# Nanobody design against a Roadblock/LAMTOR2 domain

A phenylalanine in a loop, two positions beyond a glutamate, was the most distinctive residue of the site studied here. The target was a Roadblock/LAMTOR2 domain-containing protein from Deinococcales, possibly a single domain of it, and the binder was a nanobody. All structures and binding outcomes below were computed, and none was measured.

Target sequence: MDVRDILKDVAQIKGITAAAVVSLEGFVIESTSNGDAAVDLDFLGGVASSSATSAQSLIDAFGKGKMNHMMIEFDEGPVLMSTLGDFMLLTTLESAQDLGRVRFQLKKFLPQLSSALQA

Starting nanobody: QVQLVESGGGLVQAGGSLRLSCAASGFISDRIILHWYRQAPGKEREWVAAIYLDSGSTHYADSVKGRFTISRDNAKNTVYLQMNSLKPEDTAVYYCNVLEILRGGKVRSYWGQGTQVTVSA

This is the structural model for those sequences.
Amino acid sequence: MDVRDILKDVAQIKGITAAAVVSLEGFVIESTSNGDAAVDLDFLGGVASSSATSAQSLIDAFGKGKMNHMMIEFDEGPVLMSTLGDFMLLTTLESAQDLGRVRFQLKKFLPQLSSALQA
Amino acid sequence: QVQLVESGGGLVQAGGSLRLSCAASGFISDRIILHWYRQAPGKEREWVAAIYLDSGSTHYADSVKGRFTISRDNAKNTVYLQMNSLKPEDTAVYYCNVLEILRGGKVRSYWGQGTQVTVSA
């Protein structure tokens, strides 16, 4: 399956509103959404990249290796960022109540995305 | 075959300007993100600016915002980095990098050989 097909499957997980693969600099490689909401994924990608860099600096201070996941909870639902080697998967959720289930369901997609991104 | 050729580097006094060029050809996809990076001696490579070649959307690192402008010409196979108000801190080898997003979302990355920019006090 290619990256776009995998993202469509990710977006079908109940509670996900949008999904995107971004570069570490925050540039969108592929994206999909599950509704009419216009999400500025270029802006979100840039914020996620900056946030991940700051999070990695904190992790480095503790000597704990590499960031695997980061979640930022907003009033209007959370964003979950998951590392994919040289890329990140961003997912936006309708509600923080969905987070545990979504994280569990995402586990099988992360290796698929990593493999599909390799040319 | 993909080809990336940077040019336009040189020696310039602080406050001056240079325009870098990246001639980029041979891609099979029209989904291209072209980046400029720079690396000063003894430092890690730093991202500077990017342009999406399909939409023309541009993005800049905070350290260069307002001074540098990334653009493309009408031929669409050359991207420019206009560098104004140069500071000695801008001294580095500048690299063109292309992310080519292929059908299916596979990504290829290509690097140029770099061009030296030296800004004297």

Residues were numbered sequentially along each chain, without an antibody numbering scheme. At the start, the nanobody's CDR1, CDR2 and nearby framework surrounded target Phe27 and Glu25, while CDR3 ran from target Ile29 toward the C-terminal Ala119. Each round made one or more swaps in the current lead, the best design up to that point.

## The Phe27 loop and the target's C-terminus

Round 1 combined I33K, Y52H and L102I, and the result was inferior by the score. In the starting design, binder Ile33 and Tyr52 had packed against target Phe27, Tyr52 had hydrogen-bonded to the Val28 backbone, and Leu102 had only grazed Ala119. The variant could not be placed reliably on the target. A charged lysine may have been a poor neighbour for the phenyl ring, but the three swaps were not separated.

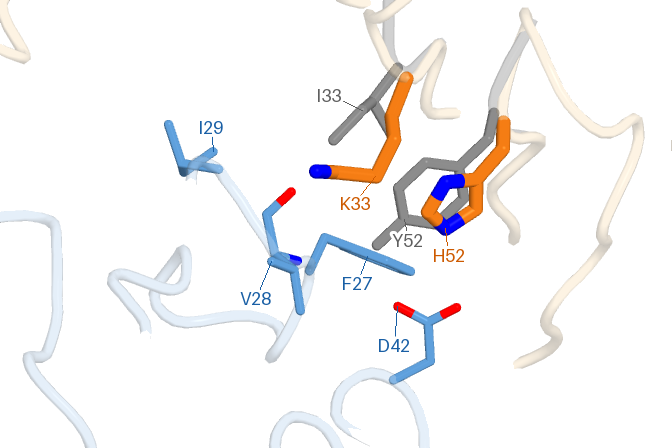
I33K and Y52H near target Phe27, Val28, Ile29 and Asp42, with the variant laid onto the earlier pose, old side chains gray, new ones orange and target residues blue. Throughout, dashed lines are the polar contacts of just the one model drawn; the text counts only contacts that most of the models share.

Round 2 introduced I33L, Y52V and I101D, for a predicted loss. Again the binding pose was uncertain. Two of the swaps reshaped the surface against target Phe27, and the third put a carboxylate where binder Ile101 had rested on Ile29, next to the acidic Glu30. Any of them could have contributed, and the starting design remained the lead.

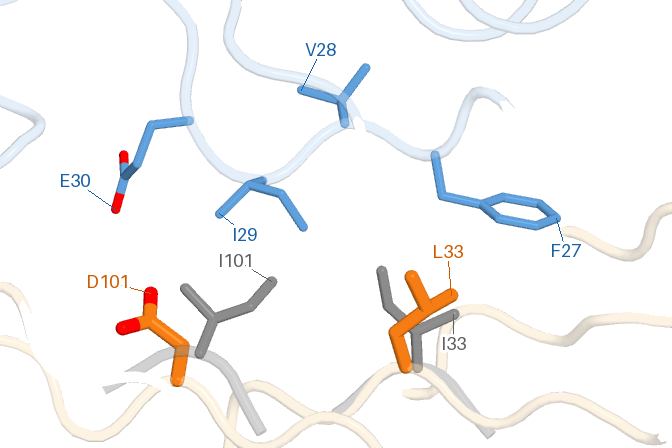
I101D and I33L, laid onto the earlier pose, with target Phe27, Val28, Ile29 and Glu30.

In round 3, Y52R, S57T and K106R together gave a large predicted gain. Binder Arg52 kept the tyrosine's contact with Phe27 and its hydrogen bond to the Val28 backbone, consistent with arginine's ability to lie against a ring while donating hydrogen bonds. Thr57 reached Phe27, whereas the serine had made no lasting contact. Arg106 still lay against target Gly-free terminal residues Gln118 and Ala119, but bonded to the backbone of Ala119 instead of Gln118.

Elsewhere in the binder, His35 moved from Phe27 to hydrogen-bond and pack with Glu25, and Leu99 met target Phe87. Tyr37 lost its bond to Glu25, and Trp47 left Phe27. The gain could not be assigned to one swap, and all three were carried forward.

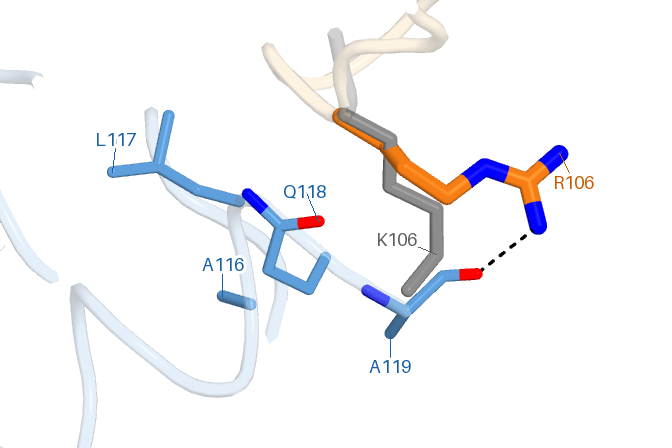
K106R beside target Ala116, Leu117, Gln118 and Ala119.

## CDR3 against Ile29, Glu30 and Phe87

Round 4 tested G105E, which was far inferior by the score. In the current lead, the backbone of binder Gly105 had hydrogen-bonded to target Glu30. With glutamate in its place, no dependable pose emerged. Repulsion between the two acids was one possible cause, and the mere addition of a side chain was another.

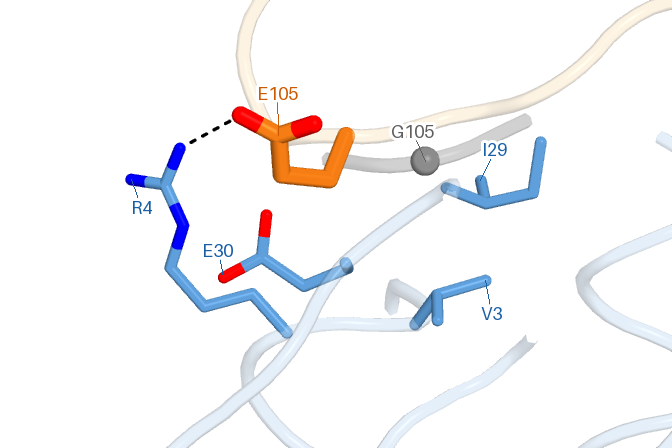
G105E with target Val3, Arg4, Ile29 and Glu30.

G105F, in round 5, produced a large predicted loss. The uncharged ring also left the pose unresolved, so charge alone could not account for the sensitivity of the position that had bonded to target Glu30.

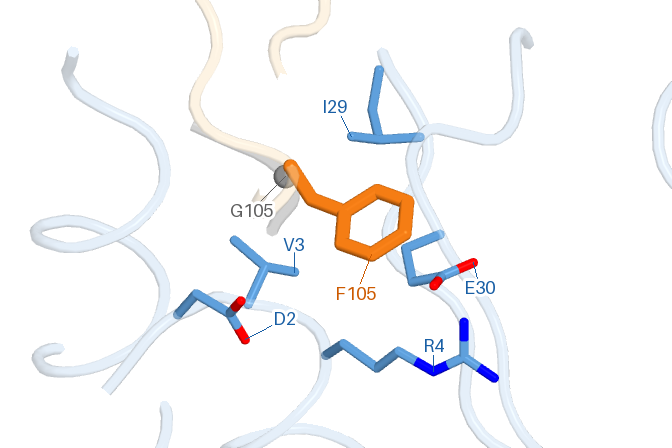
G105F with target Asp2, Val3, Arg4, Ile29 and Glu30.

Round 6 tried G105W and was likewise far inferior by the score, with no reliable placement. Taken together, the three replacements suggested that this part of CDR3 needed glycine's small size or backbone freedom to approach Glu30, although no small substitute was tested. Gly105 was retained.

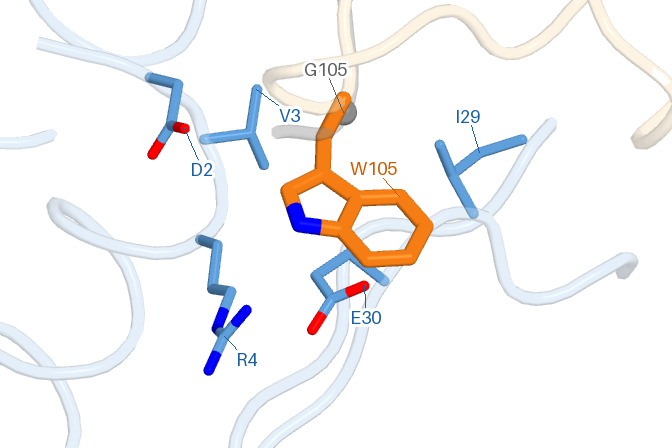
G105W with target Asp2, Val3, Arg4, Ile29 and Glu30.

In round 7, I101A brought a large predicted loss. Binder Ile101 had packed against target Ile29, and cutting it back to a methyl group left the complex without a well-defined pose. This implied that the hydrophobic contact between the two isoleucines helped to seat CDR3.

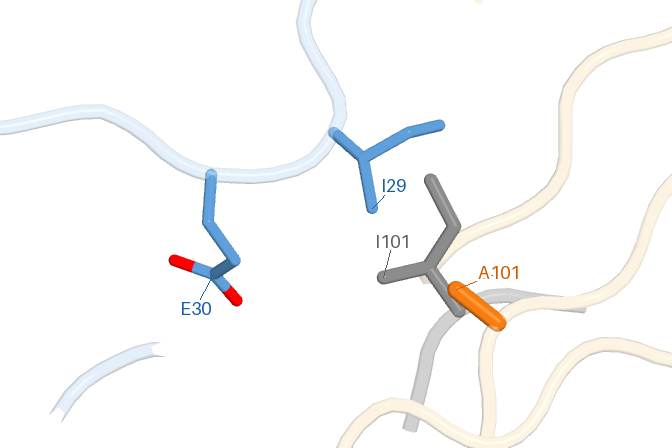
I101A with target Ile29 and Glu30.

The round 8 swap, S109R, was superior by the score. Binder Ser109 had made no persistent contact, and the arginine only brushed target Asp86 and Phe87. Tyr37 regained its hydrogen bond to Glu25 as His35 lost its own, and binder His59 came to rest on target Gly26. Positive charge may have suited this acidic neighbourhood, though Arg109 formed no salt bridge. The variant became the current lead.

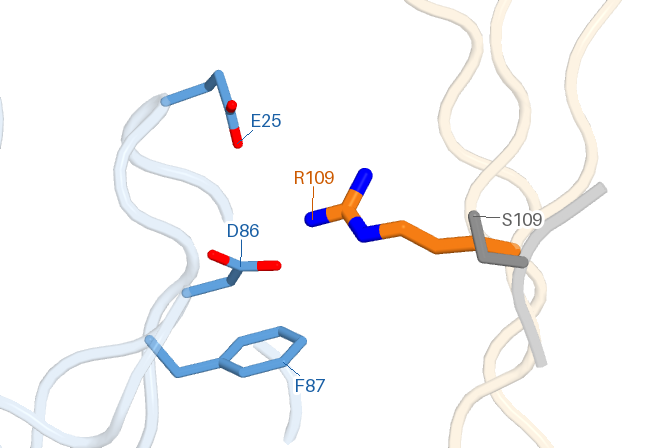
S109R with target Glu25, Asp86 and Phe87.

Round 9 made V107P, and the predicted loss was large. Proline preserved the valine's packing on target Phe87 and Leu117, but the backbone-to-backbone hydrogen bond with Leu117 disappeared. Proline has no amide hydrogen to donate and restricts the chain, which probably explained the result. A new salt bridge from binder Arg109 to Glu25 did not compensate, and Val107 stayed.

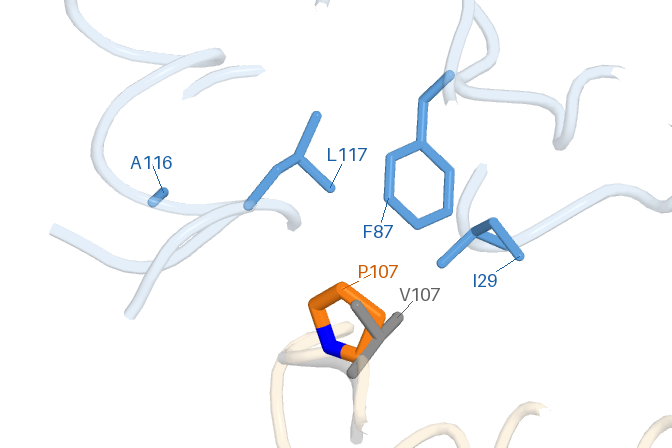
V107P with target Ile29, Phe87, Ala116 and Leu117.

## CDR1 and CDR2 around Glu25 to Phe27

A50W, the swap in round 10, was inferior by the score. Binder Ala50 had touched only Phe27, while the tryptophan packed on both Phe27 and Glu25 and bonded to the Glu25 backbone. Val107 also gained contact with Ile29. However, Arg52 lost its bond to Val28, Thr57 left Phe27 and His59 left Gly26. The bulky ring appeared to make its contacts at the expense of its CDR2 neighbours, and it was dropped.

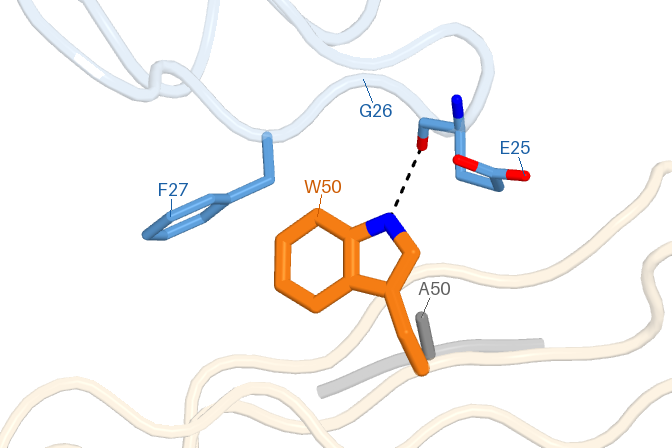
A50W with target Glu25, Gly26 and Phe27.

Round 11 tested T57G and yielded a predicted loss. Without a side chain, binder position 57 no longer reached target Phe27, and His59 lost its contact with Gly26. Since the original serine had also lacked a steady contact, threonine's extra methyl group plausibly helped to enclose the ring. Thr57 was kept.

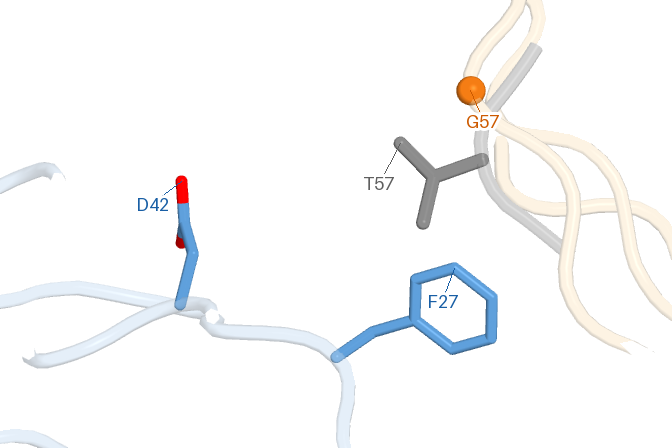
T57G with target Phe27 and Asp42.

In round 12, D54S proved superior by the score and was carried forward. Neither aspartate nor serine at this binder position touched the target consistently. Nearby, His59 gained a hydrogen bond to the Gly26 backbone and packed on target Gly46. The effect therefore seemed indirect, perhaps through a shift in CDR2 or the removal of negative charge near an acidic target.

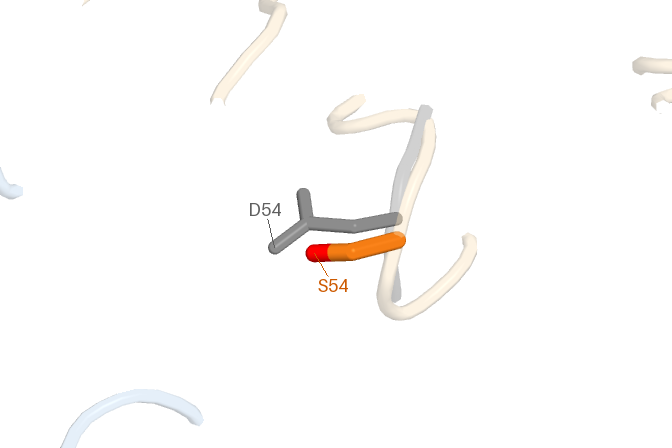
D54S, with no target residue near enough to be drawn.

Round 13 introduced H35Y, at a predicted loss. The tyrosine kept the histidine's packing on target Glu25 and added a hydrogen bond to it, but binder His59 lost its bond to the Gly26 backbone. The larger side chain may have nudged the target loop away from CDR2. His35 remained in the lead.

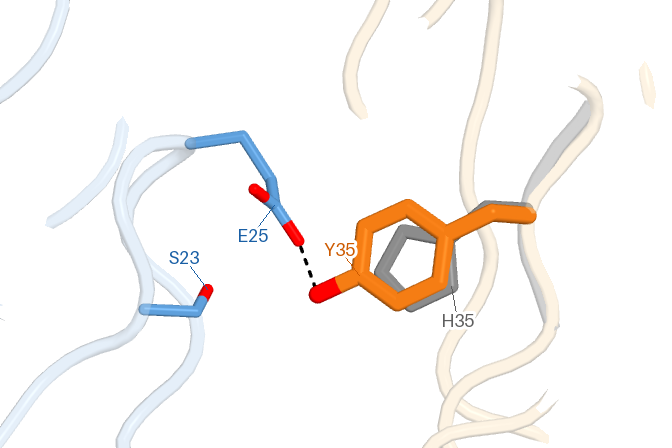
H35Y with target Ser23 and Glu25.

## The flanks of Phe27 and Ile29

Round 14 combined I33M, G105W and V107L, and was far inferior by the score. The replaced binder residues had contacted Phe27, Glu30, and Phe87 with Leu117, respectively, and the variant had no trustworthy pose. G105W alone had already had that effect, so little could be inferred about the methionine or leucine.

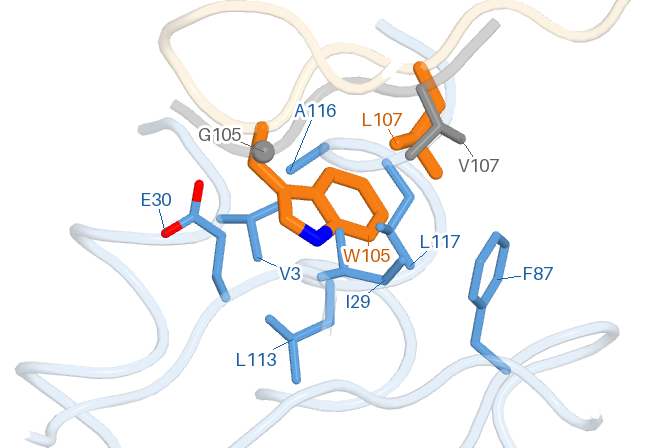
G105W and V107L, laid onto the earlier pose, with target Val3, Ile29, Glu30, Phe87, Leu113, Ala116 and Leu117.

A large predicted loss followed H59W in round 15. Binder His59 had hydrogen-bonded to the backbones of target Gly26 and Asp42 and packed on Gly26, Phe27 and Gly46. Tryptophan kept only the Phe27 contact. Arg52 and Thr57 both lost Phe27, and Arg52 also lost its bond to Val28. New packing by binder His35 on Phe27, Tyr37 on Glu25 and Val107 on Ile29 did not offset this. Histidine's compact ring, with two polar nitrogens, apparently fitted where an indole could not, and it was retained.

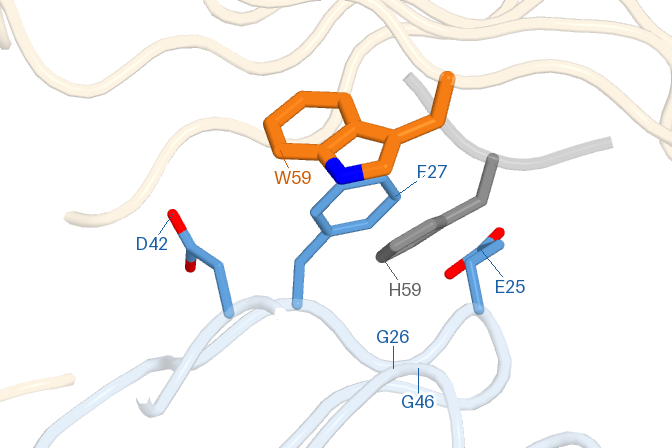
H59W with target Glu25, Gly26, Phe27, Asp42 and Gly46.

Round 16 made I101K, which was far inferior by the score. The lysine gave up packing on target Ile29, instead bonding to its backbone and forming a salt bridge and packing contact with Glu30. Binder Arg31 lost those same two polar interactions, and Gly105 lost its bond to Glu30. Lysine thus seemed to displace existing partners while, like alanine, forfeiting the hydrophobic contact. The lead was unchanged.

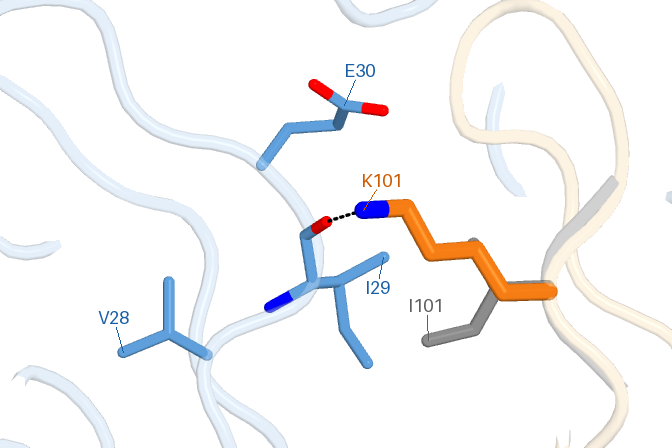
I101K with target Val28, Ile29 and Glu30.

## The whole interface

The best design was the lead from round 12, carrying Y52R, D54S, S57T, K106R and S109R. It was far superior to the start by the score, and its interface was predicted with confidence. In that model, binder Arg52 also formed a salt bridge with target Asp42, while Arg31 sat close to the like-charged target Arg4.

Final nanobody: QVQLVESGGGLVQAGGSLRLSCAASGFISDRIILHWYRQAPGKEREWVAAIRLSSGTTHYADSVKGRFTISRDNAKNTVYLQMNSLKPEDTAVYYCNVLEILRGGRVRRYWGQGTQVTVSA

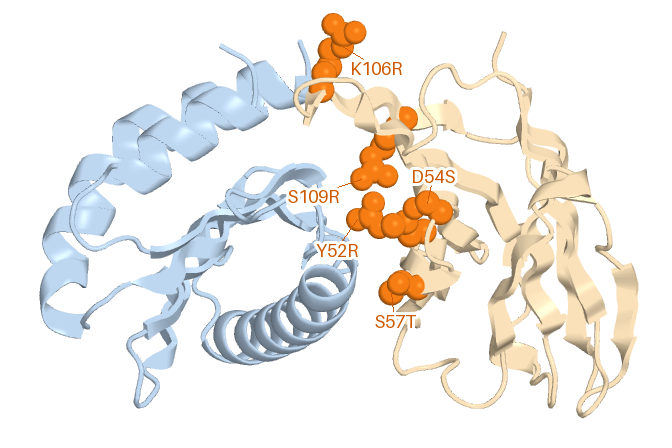
The final complex, with the target pale blue, the binder pale orange and side chains that differ from the start shown as orange spheres.

The predictions favored a close enclosure of target Phe27 by binder Ile33, a small Ala50, Arg52, Thr57 and a compact, hydrogen-bonding His59, with His35, Tyr37 and Trp47 meeting Glu25. Target Ile29 was best served by hydrophobic Ile101, leaving Glu30 to Arg31 and the backbone of Gly105. At the target's C-terminus, the favored design paired the Val107 backbone with Leu117, covered Phe87 with Leu99 and Val107, and placed Arg106 against Ala119. At the periphery, arginine at binder position 109 and neutral serine at 54 were preferred.

The swaps to avoid, by these predictions, were larger rings at binder positions 35, 50 and 59, glycine at 57, a short or charged residue at 101, a bulky or acidic one at 105, and proline at 107. New contacts tended not to pay when they displaced those already holding the target's Glu25 to Glu30 segment.